Interviewer: The target is an ArsR family transcriptional regulator from Hyphomicrobiales.

Target sequence: MNLGVDWEQVRRERARLVILRALAEQLNGSLDSSILEEVLPLSAIREDQPWIREQLKYLEKMDAIKLTVSESIMIATLTKRGRRHIDRDIAIEGVTRPPMLGE

Starting binder: MKKYDKLSLEELRELFKNDPELFNRMARRAFAYAEKEAKDPVKATSAVNLLIYSMRRYAYDGDDYPFKYRGIDPDAFAKSFRKLLKEFAD

Backbone model:
């Protein structure tokens, strides 16, 4: 029985918020995609590089981040729009809304 | 100006814990250099990104992330930060 909940989509949307928050914590707003493989498990999300890059491409499509690519390196950089989502000024489709309770 | 040439890894950890403004100034300048001056800005930014993220985990979160998950040699890690401090702290 499918209870009408797409649990994989819920997982993707949560990971996208975790990614944005991690970028916001960096002084230059940026993280190499390889570091995200170690960030996400801290939120109980353990996925590989292809899966993470899929989330990054979605976030870029939504203008929440910019991707800079050179050879095998992919760096994600938070945009102003991505920051506004974290601040609850806007709600980006496909990204979990940050909780109000300051965590 | 302070000399950072001989700081051990543990002393570096304590320095950054006790002086986060120093850490942030060093880090901002290292990123600016990587982005504007390096021959390969993307590669250089990635390298600085790893060092800064790893030290934040190590010094502020008490996490052995750089050694356990990334396999970074502690002596090389300390050497990198002594160099960053020398070049960018002041």
């Amino acid at each position: 029985m499918n209870l009408g909940v797409d649990w994989e989509q819920v997982r993707r949307e949560r990971a996208r918020l975790v990614i944005l928050r991690a970028l916001a914590e960096q002084l230059n707003g940026s993280l190499d995609s390889s570091i995200l493989e170690e960030v996400l498990p801290l939120s109980a999300i353990r996925e590989d590089q292809p899966w993470i890059r899929e989330q990054l491409k979605y976030l870029e499509k939504m203008d929440a981040i910019k991707l800079t690519v050179s050879e095998s390196i992919m760096i994600a950089t938070l945009t102003k729009r991505g920051r506004r989502h974290i601040d609850r000024d806007i709600a980006i489709e496909g990204v979990t809304r940050p909780p109000m309770l300051g965590e | 100006m302070k000399k950072y040439d001989k700081l051990s890894l543990e002393e570096l950890r304590e320095l950054f814990k006790n002086d986060p403004e120093l850490f942030n100034r060093m880090a901002r300048r290292a990123f600016a250099y990587a982005e504007k001056e390096a021959k390969d800005p993307v590669k250089a930014t990635s390298a600085v990104n790893l060092l800064i993220y790893s030290m934040r985990r190590y010094a502020y979160d008490g996490d052995d992330y750089p050694f356990k998950y990334r396999g970074i040699d502690p002596d090389a890690f300390a050497k990198s930060f002594r160099k960053l401090l020398k070049e960018f702290a002041d």

Designer: All structures and outcomes here are computed by a prediction model, with nothing measured.

Interviewer: What does Arg70Trp do in the binder's fourth helix?

Designer: The mutant is less likely to bind, by the model. Arg70 grazes the target's Ser34, Ile35 and Glu38, while tryptophan rests against Glu38 alone. Losing a positive charge beside that acid is a plausible cost.

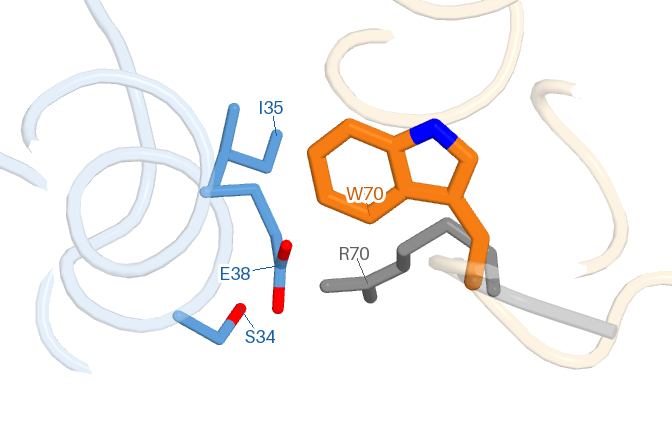
Arg70Trp by target Ser34, Ile35 and Glu38, with the old side chain gray, the new one orange and target residues blue. These views use one predicted model apiece and draw its polar contacts as dashes; the discussion ignores those that don't recur across predictions.

Interviewer: How about Phe31Lys with Tyr53Phe?

Designer: The calculation strongly disfavors them. In the working design, still the starting binder, Phe31 in helix 2 meets the target's Asn28, and Tyr53 in helix 3 covers its Ile35 and Val39. The mutant has no reliable pose, and either mutation could be responsible.

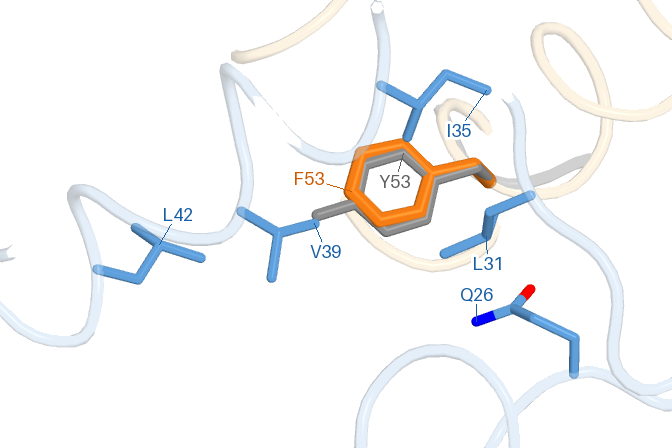
Tyr53Phe near target Ile35 and Val39.

Interviewer: And Val42Ala with Tyr53Met?

Designer: Binding becomes much less likely, by the model. Val42, in helix 3, normally sits against the target's strand residues Ser70, Ile73 and Ile75. Shrinking it while removing the ring at 53 may weaken both patches, but no trustworthy complex emerges to check.

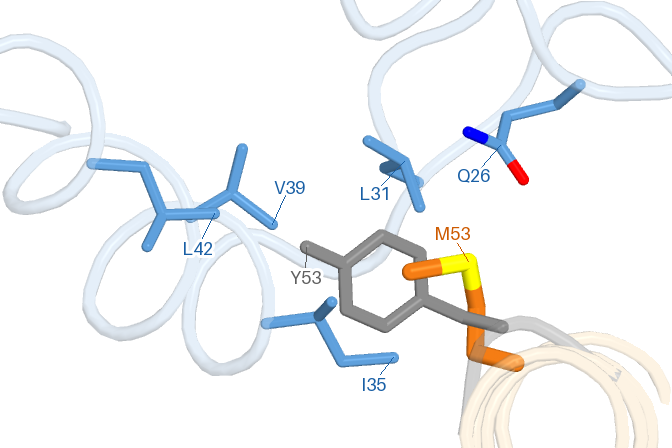
Tyr53Met near target Ile35 and Val39.

Interviewer: What about Tyr53Arg alone?

Designer: It is heavily disfavored by the calculation, which cannot place the binder with confidence. A flexible, charged chain is probably a poor substitute for a ring over the target's greasy Ile35 and Val39.

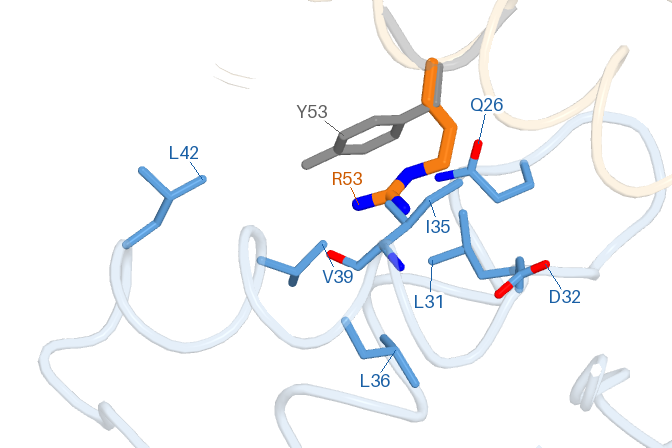
Tyr53Arg laid onto the earlier pose, near target Ile35 and Val39.

Interviewer: Take Glu35Arg, Val42Arg and Arg56Phe together.

Designer: By the model, that mutant is far less likely to bind. The binder's Glu35 and Arg56 only skim the target's Asn28 and Glu25, respectively. Arginine at 42 could crowd the strand isoleucines, but the pose is uncertain and the mutations are inseparable.

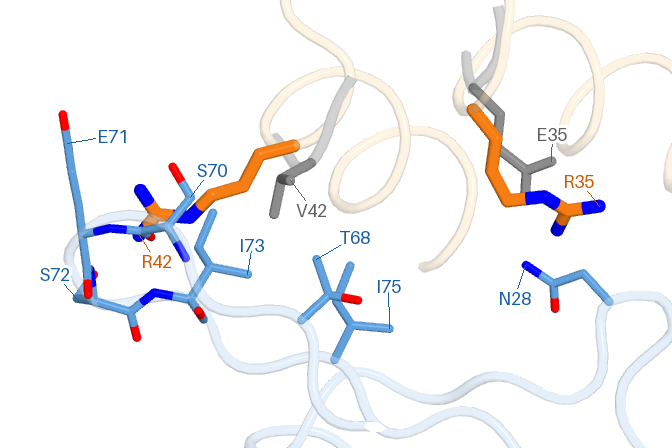
Val42Arg and Glu35Arg laid onto the earlier pose, near target Asn28, Ser70, Ile73 and Ile75.

Interviewer: What happens with Tyr69Arg?

Designer: The calculation favors it, and it becomes the working design. Tyr69, in helix 4, hardly reaches the target's Glu38, whereas arginine lies against it. A long, positive side chain likely suits the acidic pair Glu37 and Glu38.

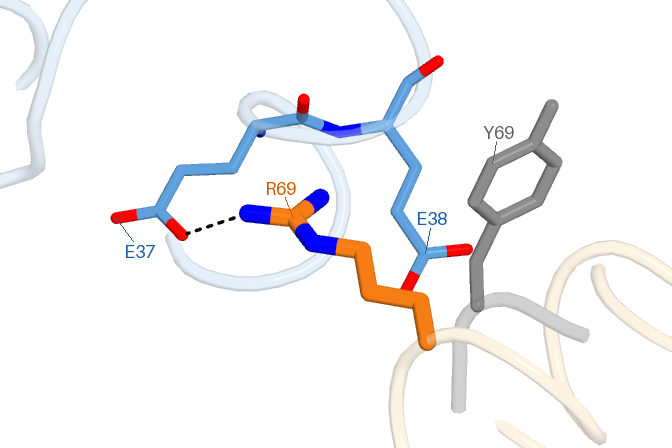
Tyr69Arg beside target Glu37 and Glu38.

Interviewer: And Phe31Tyr with Asp90Gln?

Designer: This mutant is more likely to bind, by the model, so both mutations carry forward. Tyrosine keeps the ring against the target's Asn28, while position 90, at the binder's tail, makes no lasting contact. Binder Asn49 gains hydrogen bonds to target Asn28 and Asp32 but loses one to the Ser30 backbone, binder Glu35 loses its bond to Asn28, and Val42 shifts from target Ile75 toward Thr68. Neither mutation can take sole credit.

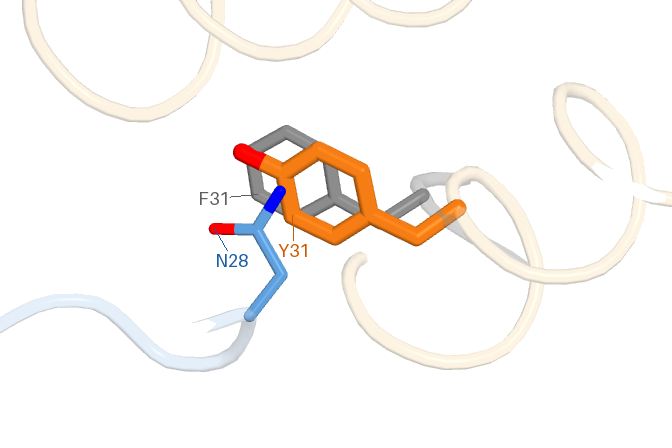
Phe31Tyr beside target Asn28.

Interviewer: How do Ala27Met, Ser46Pro and Tyr53Phe fare?

Designer: They are sharply disfavored by the calculation, leaving no dependable pose. Binder Ser46 normally hydrogen-bonds to the target's Asp32 and touches Ile73. Proline would remove that hydroxyl and could distort helix 3, though the other mutations may contribute.

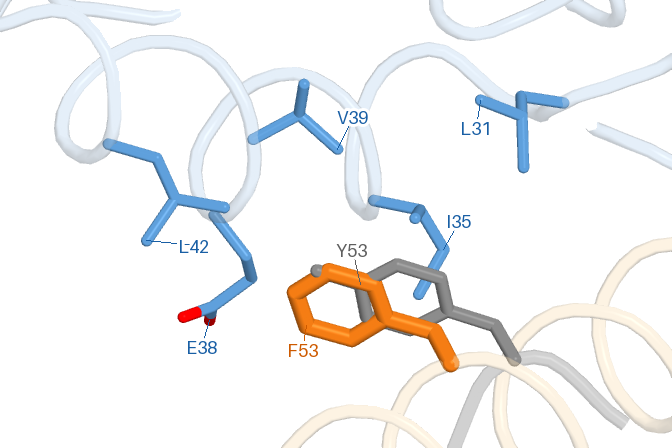
Tyr53Phe near target Ile35, Glu38 and Val39.

Interviewer: What does Arg57Tyr do?

Designer: It makes binding less likely, by the model. Arg57, in helix 3, leans on the target's Leu42, and tyrosine finds no stable contact. Arginine's flexible reach seems to matter here.

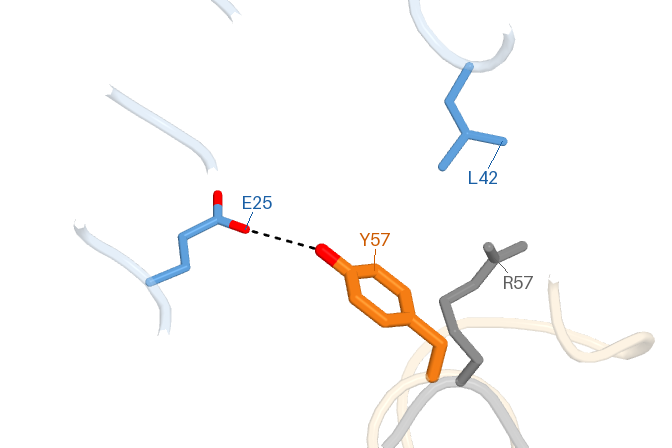
Arg57Tyr near target Glu25 and Leu42.

Interviewer: And Val42Ala with Arg70Lys?

Designer: The calculation sees little difference, so the working design stays. Alanine only brushes the target's strands. Lysine still lies against target Glu38, but lacks the salt bridge to it and the hydrogen bonds to Ser34 that Arg70 now makes. Binder Arg28 settles onto target Leu27, perhaps compensating.

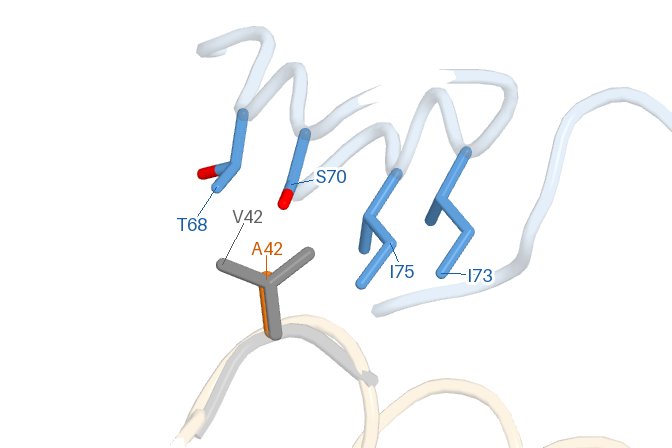
Val42Ala near target Thr68, Ser70, Ile73 and Ile75.

Interviewer: What about Ala27Phe, Tyr60Phe and Asp75Glu?

Designer: The mutant is about as likely to bind, by the model, and is not kept. Position 27, in helix 2, still just grazes the target's Leu27, and binder positions 60 and 75 make no persistent contact. Tyr53 gains a hydrogen bond to target Glu38, while contacts with target Glu25, Leu27 and Asn28 are lost.

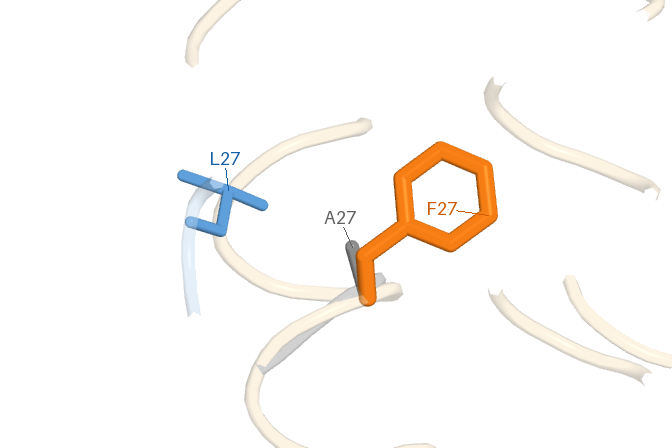
Ala27Phe beside target Leu27.

Interviewer: Suppose we combine Tyr31Arg and Lys43Tyr.

Designer: The calculation disfavors that by a wide margin, and the binder's placement becomes uncertain. The pair replaces both the ring against the target's Asn28 and the helix 3 lysine lying along its Ile73. Either loss could matter.

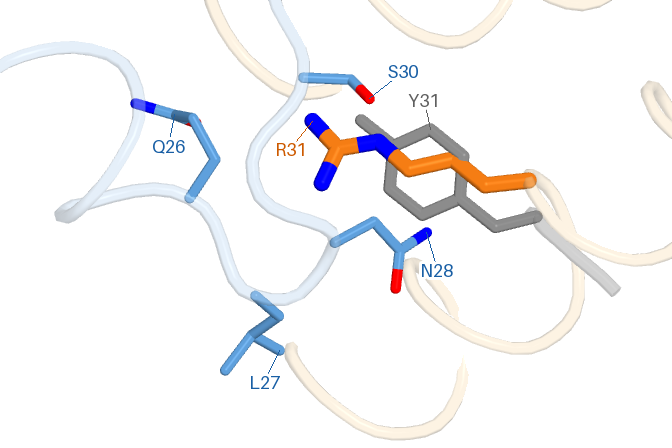
Tyr31Arg near target Leu27 and Asn28.

Interviewer: How about Ala27Phe, Thr45Ile and Ser54Val?

Designer: Binding is more likely, by the model, and this becomes the working design. Phe27 now rests on the target's Leu27, Ile45 in helix 3 offers Ile75 a greasier partner than threonine, and Val54 has no regular target contact. Binder Tyr53 and Arg57 gain hydrogen bonds to target Glu38, while bonds to Asn28 and the Glu25 backbone go. Better hydrophobic matching may explain the gain, but no mutation is isolated.

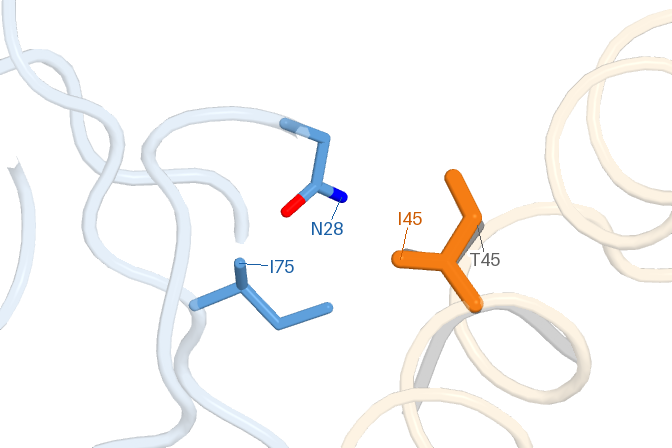
Thr45Ile near target Asn28 and Ile75.

Interviewer: And Arg28Asp with Arg70Ile?

Designer: That pair is strongly disfavored by the calculation. Position 28 hardly meets the target's Leu27 either way. Ile70 touches target Glu38 but cannot keep arginine's salt bridge or its hydrogen bond to Ser34. Tyr53 and Arg57 also lose their bonds to Glu38, although binder Arg69 picks up a salt bridge there.

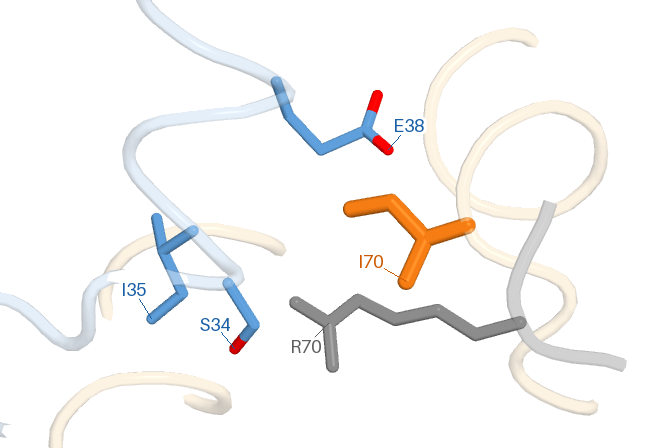
Arg70Ile near target Ser34, Ile35 and Glu38.

Interviewer: What do Arg28Met, Tyr31Glu and Lys43Tyr do?

Designer: They leave the mutant much less likely to bind, by the model, with no credible pose. Again the ring by the target's Asn28 and the lysine by its Ile73 go together, so their roles remain entangled.

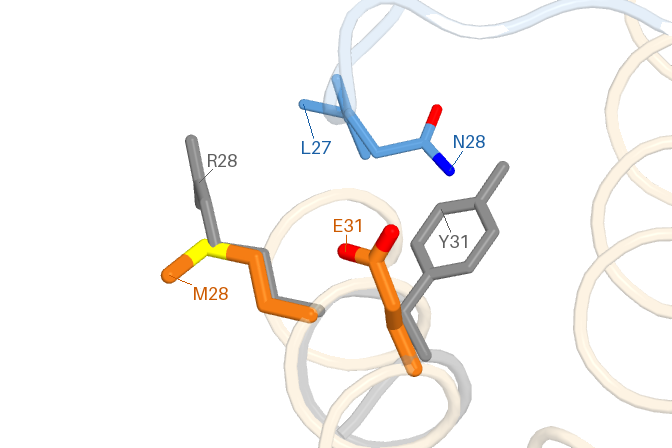
Tyr31Glu and Arg28Met laid onto the earlier pose, near target Leu27 and Asn28.

Interviewer: Consider Leu50Ile, Tyr53His and Arg70His.

Designer: The calculation disfavors them. Ile50, in helix 3, sits more fully on the target's Ile35, and both histidines hydrogen-bond to Glu38. However, His53 no longer reaches target Val39, and His70 lacks the salt bridge and the bond to Ser34. Shorter, mostly neutral side chains may do only part of the job.

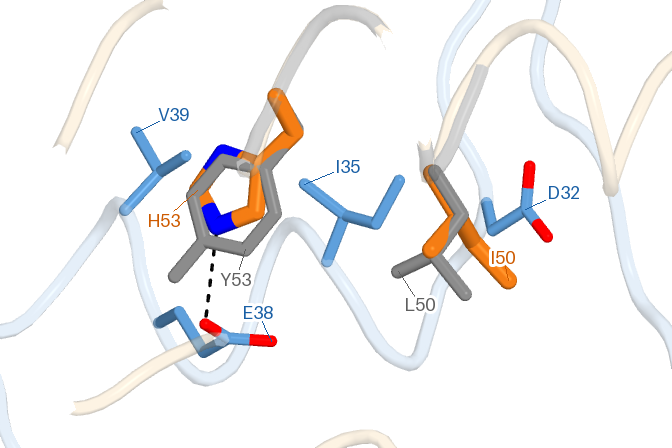
Tyr53His and Leu50Ile near target Ile35, Glu38 and Val39.

Interviewer: And Tyr53Ile?

Designer: By the model, binding is far less likely. Isoleucine contacts the target's Leu31 and Ile35 but gives up Val39 and the hydrogen bond to Glu38. Greasiness alone appears insufficient, since tyrosine spans both the hydrophobic patch and the acid.

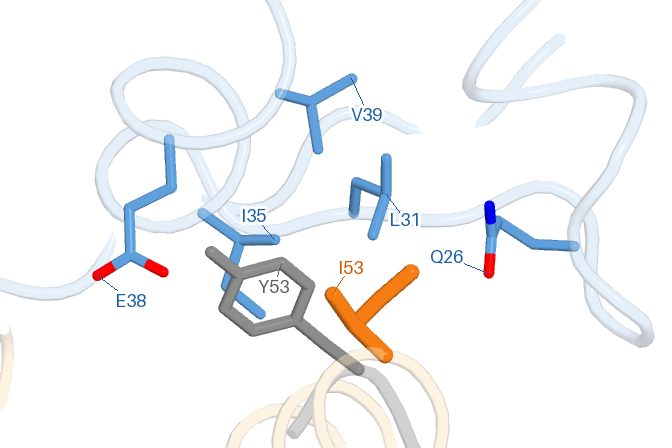
Tyr53Ile near target Leu31, Ile35, Glu38 and Val39.

Interviewer: What about Arg70Ile by itself?

Designer: It is heavily disfavored by the calculation, even without Arg28Asp. Isoleucine scarcely reaches the target's Glu38, and binder Tyr53, Arg57 and Tyr65 lose interactions with that residue too. This suggests that a long, positive side chain at 70 helps organize the cluster.

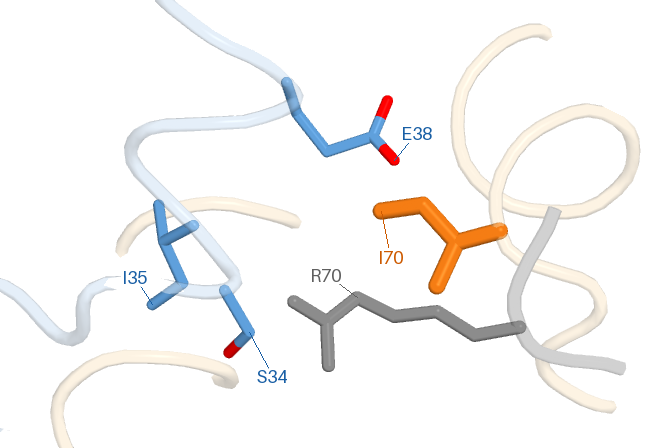
Arg70Ile near target Ser34, Ile35 and Glu38.

Interviewer: And Arg57Gly?

Designer: The mutant is much less likely to bind, by the model. The contact with the target's Leu42 and the hydrogen bond to its Glu38 backbone disappear, and Tyr53 slips off Val39. Glycine may also loosen helix 3.

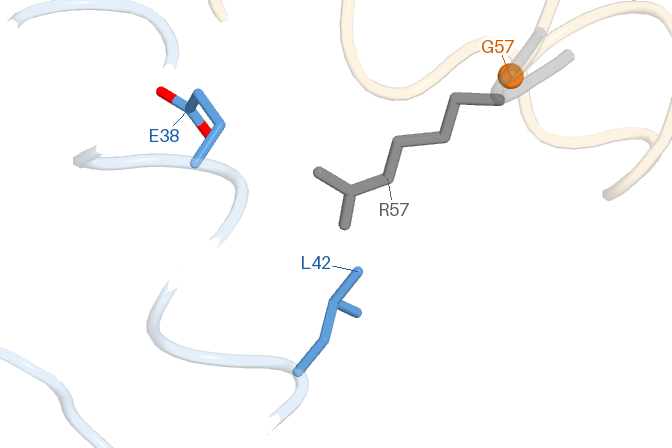
Arg57Gly near target Glu38 and Leu42.

Interviewer: Which design comes out best overall?

Designer: The one carrying Ala27Phe, Phe31Tyr, Thr45Ile, Ser54Val, Tyr69Arg and Asp90Gln. The calculation favors it greatly over the start, and its predicted interface is confident.

Final binder: MKKYDKLSLEELRELFKNDPELFNRMFRRAYAYAEKEAKDPVKAISAVNLLIYVMRRYAYDGDDYPFKRRGIDPDAFAKSFRKLLKEFAQ

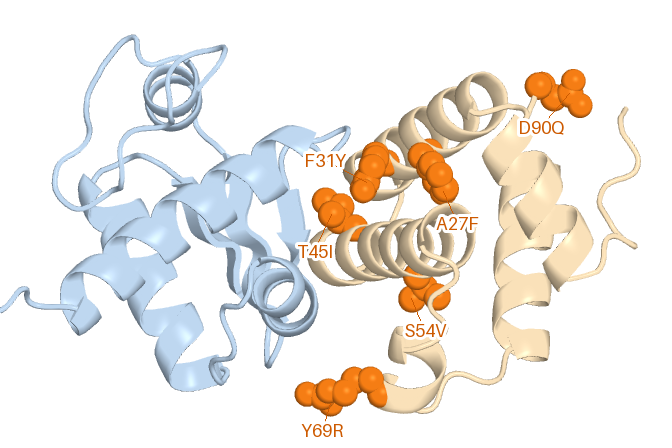
The final complex, with the target pale blue, the binder pale orange and the changed side chains as orange spheres.

Interviewer: What does this target want from a binder?

Designer: The predictions favor positive charge facing its acidic helix, with binder Arg69 pairing with target Glu37, and Arg70 engaging Glu38 and Ser34. Lysine at 70 appears tolerable. They favor Tyr53 spanning the target's Ile35, Val39 and Glu38, and Arg57 reaching its Leu42.

With less direct evidence, they favor aromatic rings at binder positions 27 and 31 against the target's Leu27 and Asn28, and compact hydrophobic residues at 42 and 45 on its strands. The best model also keeps Lys43 along target Ile73, with polar Ser46 and Asn49 bonding to Asp32.

They disfavor uncharged replacements at 70, arginine or isoleucine at 53, and tyrosine or glycine at 57. Charged residues at 31 or 42, tyrosine at 43 and proline at 46 also look risky, though each appears only alongside other mutations.